The binder covers a mostly helical surface of an HTH marR-type domain-containing protein from Bacillota. That surface combines a stretch of hydrophobic side chains with charged and polar groups around its edges and a short loop bearing a histidine.

Target sequence: MRFRRLNWLNWNGTGPKPSDVRVLFCIKNHEGDHAMGMKLSEISQCLHVSPPTMTQLIKDLEEKGLVRRTVDHSDRRIIRIRLTAHGEKTVQQARETVAEAFQGLVDFLGEEKSRLFSSLLSEVVEFYTEHQTQLEREDH

The starting design was an 81-residue minibinder with three helices: SSNETYSFLIFAMYAFIAAVQRRSGESPDELLRKLKEQIASAKERLEAAERAGASEERRRRLRERLDALLDAAIVVMMIMQ

Here is the predicted structure of the unmutated complex.
């Protein structure tokens, strides 16, 4: 079984797509006023996705009942996107699924092995971060 | 495929680190701070490549790297928040 980022959240074909999850989490963790929602332009910038592509993604999410559009109080030409109750539930279910999977792995390994493995993984992440930065600079 | 392997490893590594740190009651702030810095760098690299008219292969590679870092930040938030 091939494991890809966030794809296993949709393993039975009924869960959100990875692109859906990115948009939903971008909105959920926006530091602005959650009641008003996040500007479509800000979501586009957050995910570095073109405005036409973002518009289509939002339309698809709206059709799934996961988000809705609202009009900005101060400027009615600005469209804001917020999670619906169903969208909030979807985010929470994704969190629980992912957390349970990785908590299960920690439980399987036990505390001592998990701490050691986490420490080694942190070193691996730092190694790749440094090497990626170096390669990017050399590509310029 | 090597880009897919890198993306999966980054996601899985951050997810496991987050799961261990969640048990100790640690804040996600330091992990997210590091990821935010990497995301900002990846965005700038992709934007610079787009401005320079870089090859389709280079732009695709930089986009995949950005998406991997965004997914890593998401998984840290899923587990620790």
């Amino acid at each position: 079984m091939r494991f890809r980022r966030l794809n296993w959240l949709n393993w039975n074909g009924t869960g959100p797509k990875p692109s859906d999850v990115r948009v939903l989490f971008c909105i959920k963790n926006h530091e602005g006023d959650h009641a008003m929602g996040m500007k479509l332009s800000e979501i586009s910038q957050c995910l570095h996705v073109s405005p036409p592509t973002m518009t289509q993604l939002i339309k698809d999410l709206e059709e799934k009942g996961l988000v809705r559009r609202t009009v900005d109080h101060s400027d009615r030409r600005i469209i804001r996107i917020r999670l619906t109750a169903h969208g909030e539930k979807t985010v929470q279910q994704a969190r629980e699924t992912v957390a349970e999977a990785f908590q299960g792995l920690v439980d399987f390994l036990g505390e001592e092995k998990s701490r050691l493995f986490s420490s080694l993984l942190s070193e691996v992440v730092e190694f790749y971060t440094e090497h990626q930065t170096q390669l990017e600079r050399e590509d310029h | 495929s090597s880009n897919e392997t890198y993306s999966f490893l980054i996601f899985a590594m951050y997810a496991f680190i987050a799961a261990v740190q969640r048990r100790s009651g640690e804040s996600p702030d330091e992990l997210l701070r590091k990821l935010k810095e990497q995301i900002a760098s990846a965005k700038e690299r992709l934007e610079a490549a787009e401005r320079a008219g870089a090859s389709e292969e280079r732009r695709r590679r930089l986009r995949e790297r950005l998406d991997a870092l965004l997914d890593a930040a998401i998984v840290v938030m899923m587990i620790m928040q």

All structures and changes in binding described here were computed, and none was measured at the bench. Each variant was compared with the parent sequence, meaning the best design up to that point, and its mutations were kept only if it did better. Mutated positions always belong to the binder.

The first variant was Y14L/R23L/I74A. In helix 1, Y14 had rested on target V125 and R23 had formed a salt bridge with target D107, while I74 in helix 3 lay against target R22 and F25. With these mutations, predicted binding was far poorer. L14 still reached V125, but L23 traded the salt bridge for contact with target E111, and A74 touched only F25. Losing a charge pair and hydrophobic bulk together may explain the drop, though neither was tested alone.

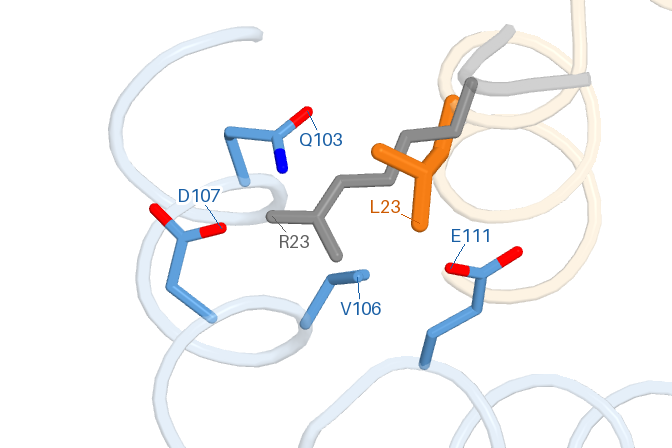
R23L near target Q103, V106, D107 and E111, with the old side chain gray, the new one orange and target residues blue. Throughout, dashed lines are the polar contacts of just the one model drawn; the text follows the consensus of the predictions, so the two can differ.

S7M/L46F/A68S changed one residue in each helix. S7 had grazed target R5, A68 had packed against it, and L46 had leaned on target H48 in the loop. The variant's affinity was estimated to be close to that of the parent sequence. None of the new side chains held a steady target contact, suggesting that the old contacts contributed little.

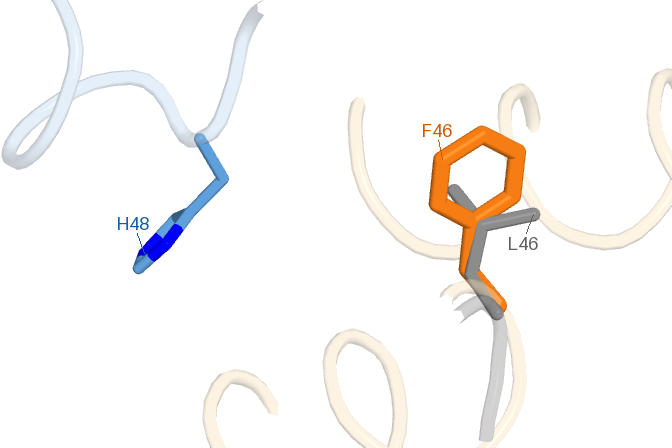
L46F beside target H48.

In V20A/R58E/L66F, the old V20 had sat against target S114, R115 and S118. In helix 3, R58 had paired with target D139 and L66 had touched target H48. This set matched the parent sequence in the prediction. A20 only brushed the target and E58 had no lasting partner, but F66 reached target L47 as well as H48, and binder R61 gained a salt bridge to target E136. Gains may have offset losses.

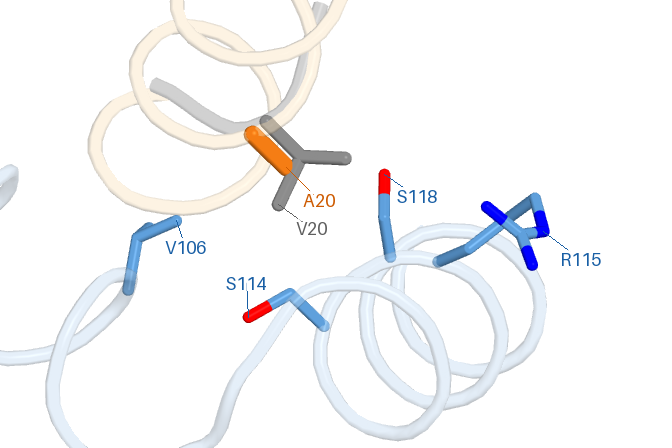
V20A with target V106, S114, R115 and S118.

Next came F16M/A68E/M78V. F16 in helix 1 had nestled among target L105, V106, L109, S114, F117, S118 and L121. A68 had touched target R5, and M78 in helix 3 had met target F25, A94, R95 and V98. The mutations were expected to leave binding much as it was. M16 retained most of the site and added target F102, V78 lost only A94, and E68 made no stable contact. Methionine, being flexible and nonpolar, could plausibly stand in for the ring.

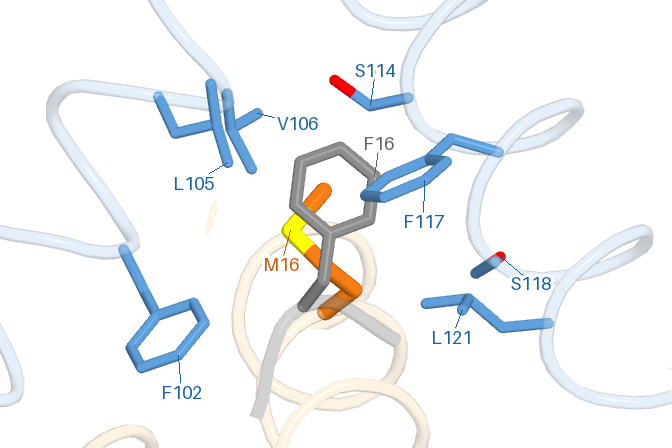
F16M among target F102, L105, V106, S114, F117, S118 and L121.

A15R/A68V/I79R replaced A15 in helix 1, which had faced target F102, along with A68 near target R5 and I79 at the end of helix 3, which had covered target V98 and F102. The prediction marked this as a major setback. No reliable binding arrangement emerged, so new contacts could not be read. Two long, charged side chains aimed at the hydrophobic surface around F102 were the likeliest cause, although no mutation was isolated.

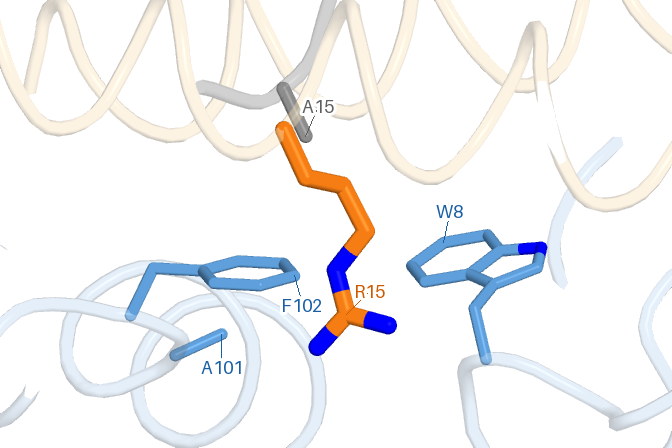
A15R near target W8, A101 and F102.

F11Y/F16N/V20Q lay entirely in helix 1, where F11 had contacted target R5 and L6, F16 had occupied its largely nonpolar site, and V20 had met target S114, R115 and S118. Modelled binding was poorer with these changes. Y11 touched target R5 and F102, and Q20 kept only R115. N16 hydrogen-bonded to the backbone of target S114 and to S118, but packed only against F117. Those bonds probably could not repay the lost hydrophobic contact, though the other mutations may have contributed.

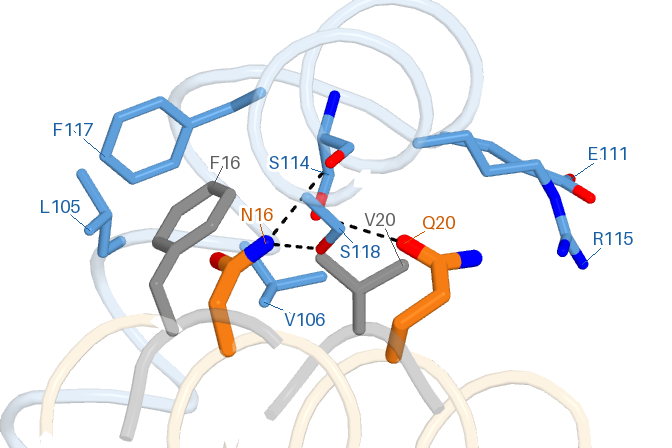
F16N/V20Q with target L105, V106, E111, S114, R115, F117 and S118.

Q38K changed a helix 2 glutamine that had packed against target T129 and hydrogen-bonded to it. Affinity was estimated to be higher than that of the parent sequence, and Q38K was carried forward. The lysine preserved both interactions with T129 and added salt bridges to target E126 and E130. A positive charge on a long side chain appeared well suited to these glutamates, which lie about a helical turn apart.

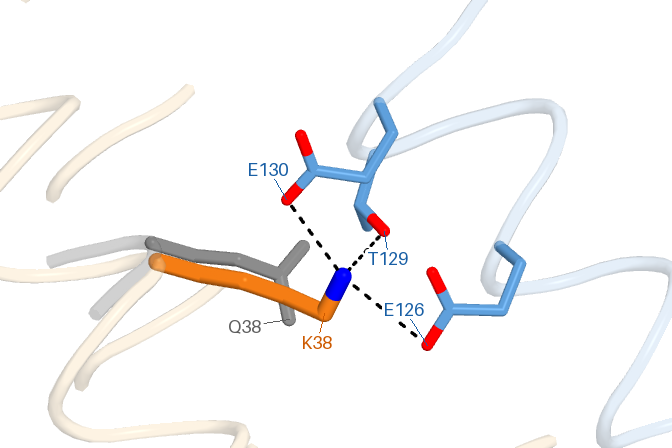
Q38K with target E126, T129 and E130.

L46V shortened the helix 2 side chain that rested on target H48. In the calculation it drew level with the new parent sequence. Valine kept the contact, and since the earlier phenylalanine had lost it without apparent cost, this position seemed permissive.

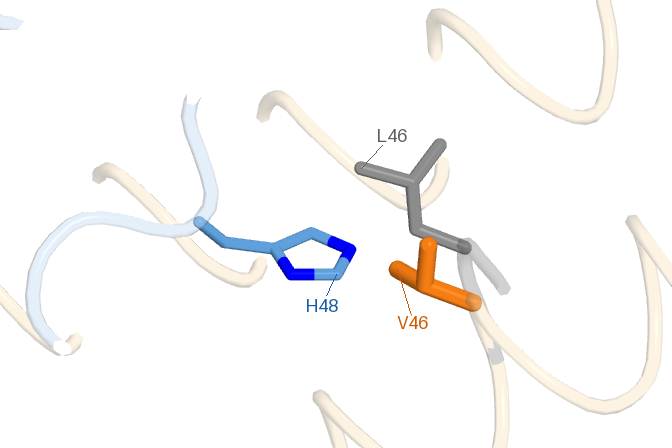
L46V next to target H48.

F8M/L70Q/M78I altered F8 in helix 1, which had no persistent target contact in this parent sequence, and two helix 3 residues. L70 had packed against target L47, and M78 against target F25, R95 and V98. The combination was expected to weaken binding. M8 stayed clear of the target, I78 kept its predecessor's partners and added target W8, and Q70 exchanged packing on L47 for a hydrogen bond to its backbone. That exchange was a plausible cause, but a poor fit of the branched isoleucine could not be excluded.

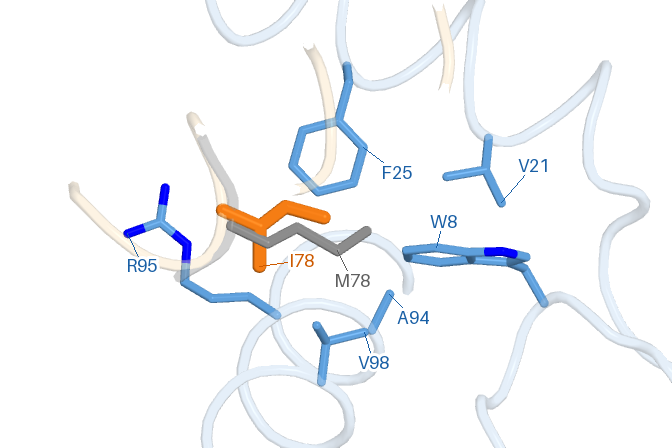
M78I among target W8, V21, F25, A94, R95 and V98.

E47R reversed the charge of a helix 2 residue lying against target H48. The predicted result was a wash. The arginine scarcely reached the histidine, which suggested that neither the contact nor the charge mattered much here.

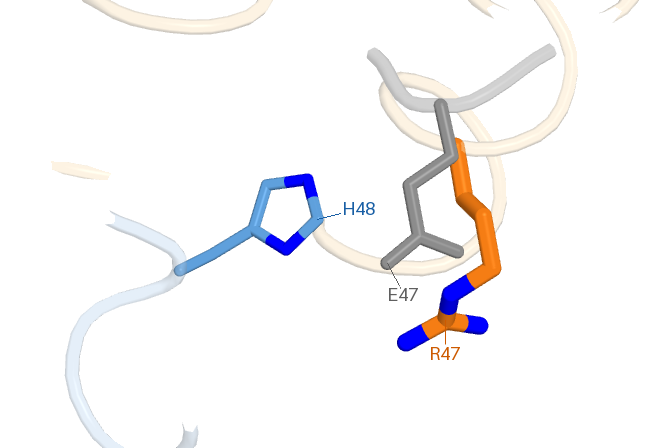
E47R beside target H48.

R23K/K43Q/E50D involved R23, which had bonded to target Q103 and D107, and two helix 2 residues. K43 had hydrogen-bonded to the backbone of target Q45 and C46 and touched H48, which E50 only skimmed. With these mutations, computed binding was comparable. K23 kept the D107 salt bridge, Q43 kept the bond to C46, and D50 had no regular partner. Retaining the charge pair, which R23L had removed, may have helped the variant hold its ground.

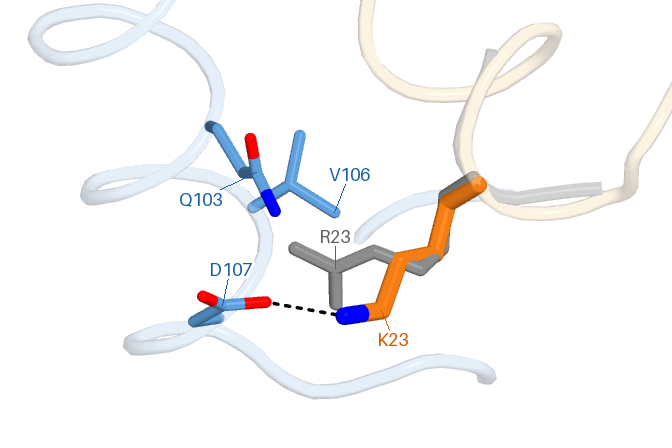
R23K with target Q103, V106 and D107.

In N3G/F8R/M77R, neither N3 nor F8 in helix 1 had held a steady target contact, while M77 in helix 3 had packed against target N29. The variant's estimated affinity exceeded that of the parent sequence, and all three mutations were carried forward. G3 remained out of contact, R8 just brushed target N7, and R77 still lay against N29. These contacts did not explain the gain, and no single mutation could be credited.

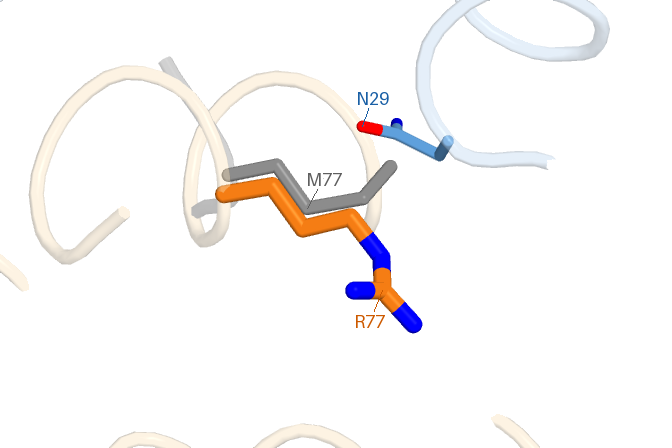
M77R next to target N29.

F16Q changed only the phenylalanine enclosed by target L105, V106, L109, S114, F117, S118 and L121. It fell far short of the parent sequence in the prediction, and no dependable placement of the binder was found. Taken with the methionine and asparagine variants, this implied that the site needed a sizeable nonpolar side chain. Glutamine is similar to methionine in length, but its amide is costly to bury.

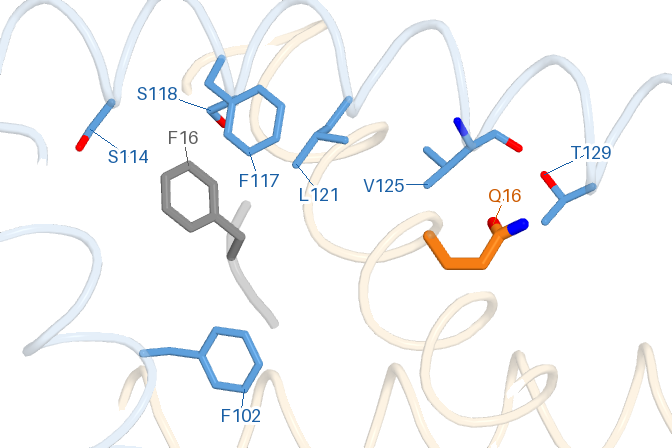
F16Q, with the variant laid onto the earlier design's pose, near target F102, S114, F117, S118, L121, V125 and T129.

S2P replaced a serine at the start of helix 1 that had no stable contact with the target. It was expected to leave binding essentially unchanged. The proline also stayed away from the interface, and its rigid ring was probably tolerated because it sat in the first turn of the helix.

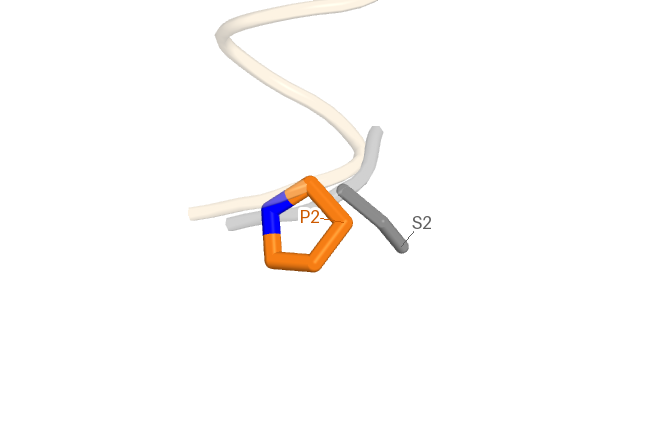
S2P, with no target residue close enough to be drawn.

A12F enlarged a helix 1 residue that had only just reached target F102. The modelled effect was about neutral. The new ring packed against target F102, L105, F117 and L121, but binder M13, Y14 and I17 lost contact with target V124, V125 and L121, respectively. The extra bulk may have shifted the helix, trading existing packing for new.

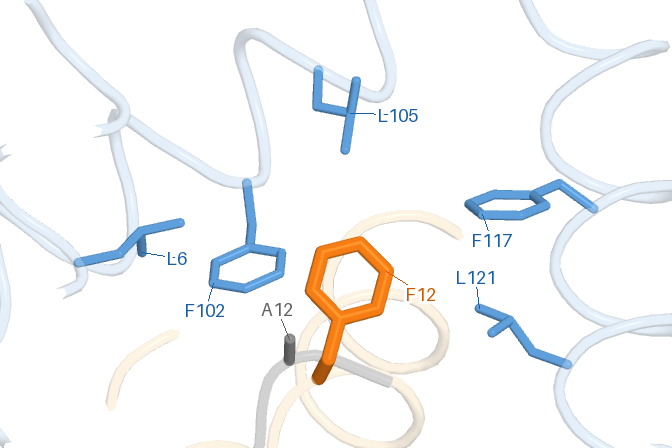
A12F among target L6, F102, L105, F117 and L121.

S41K put a lysine in helix 2, where the serine had made no sustained target contact. With this mutation, predicted binding was about the same. K41 came close to target E130 without forming a salt bridge, so a positive charge merely near the acidic patch seemed insufficient.

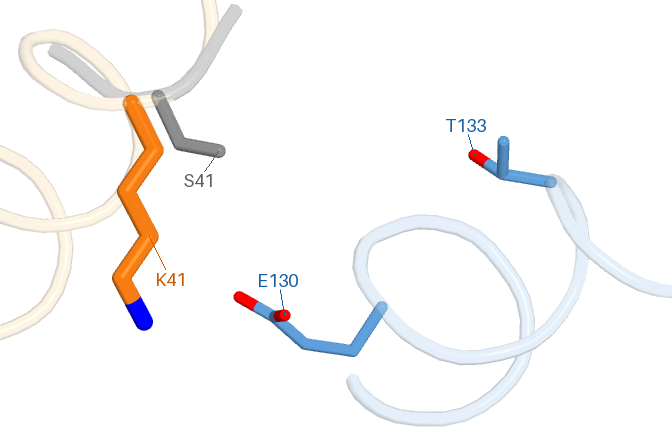
S41K near target E130 and T133.

I79E replaced the helix 3 isoleucine that covered target V98 and F102. Its affinity was estimated to be lower than that of the parent sequence. The glutamate lost F102 and made only glancing contact with target V98, A99 and Q103. A charged group probably suited this nonpolar surface poorly, a reading consistent with the earlier variant containing I79R.

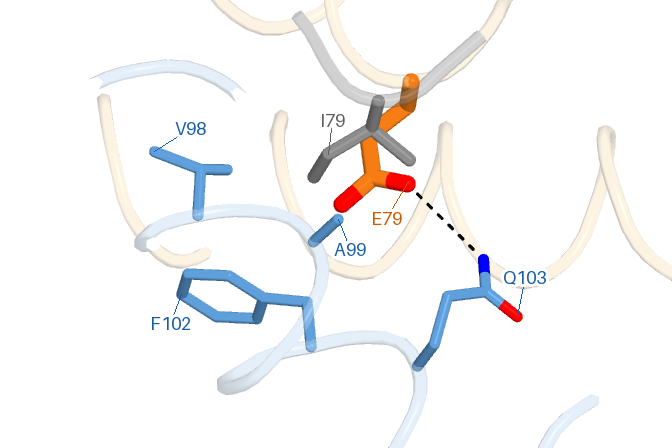
I79E with target V98, A99, F102 and Q103.

K38E reversed the charge of the lysine that bridged target E126 and E130 and bonded to T129. It underperformed the parent sequence in the prediction. Both salt bridges and the hydrogen bond disappeared, leaving a faint contact with T129. Together with Q38K, this pointed to charge complementarity as the reason lysine was favored.

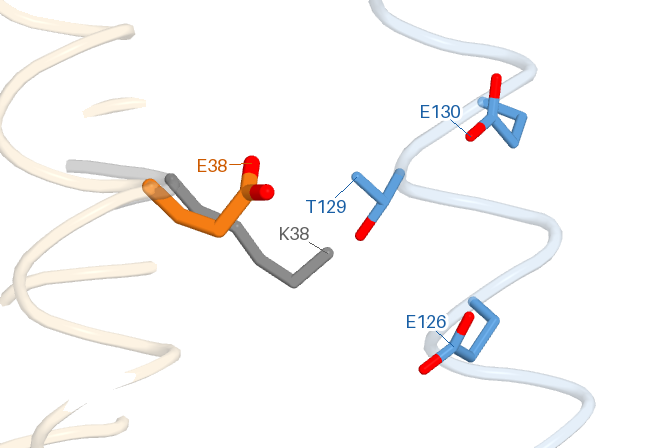
K38E with target E126, T129 and E130.

The best design overall carried N3G/F8R/Q38K/M77R. It was predicted to bind far better than the starting design, with a confidently modelled interface.

Final sequence: SSGETYSRLIFAMYAFIAAVQRRSGESPDELLRKLKEKIASAKERLEAAERAGASEERRRRLRERLDALLDAAIVVRMIMQ

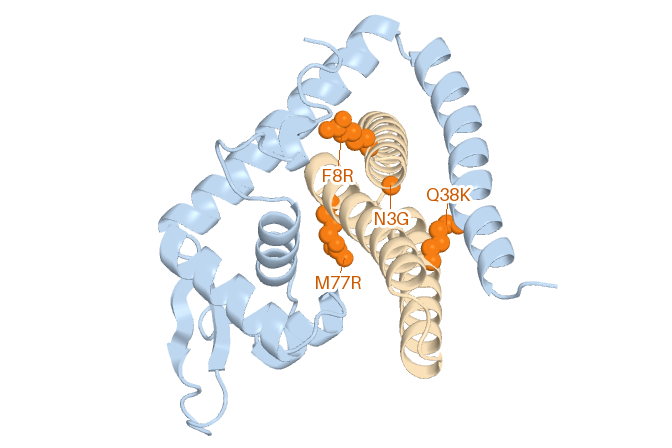
The whole final complex, with the target pale blue, the binder pale orange and side chains that differ from the start as orange spheres.

For this target, the predictions favored a hydrophobic center with matched charges at its edge. The clearest requirements were a large nonpolar residue at binder position 16, against target L105, F117 and L121, a nonpolar residue at 79 over target V98 and F102, and lysine at 38 between target E126 and E130. Evidence from combined mutations also supported keeping position 15 small, 23 positive opposite target D107, and 70 and 74 hydrophobic against target L47 and F25. G3, R8 and R77 were favored as a group, for reasons that remained unclear.

Binder positions 2, 41, 46 and 47 tolerated change, and added bulk at 12 brought no predicted gain. The predictions argued most clearly against a polar side chain at 16, charge against the surface around target F102, and an acidic residue at 38.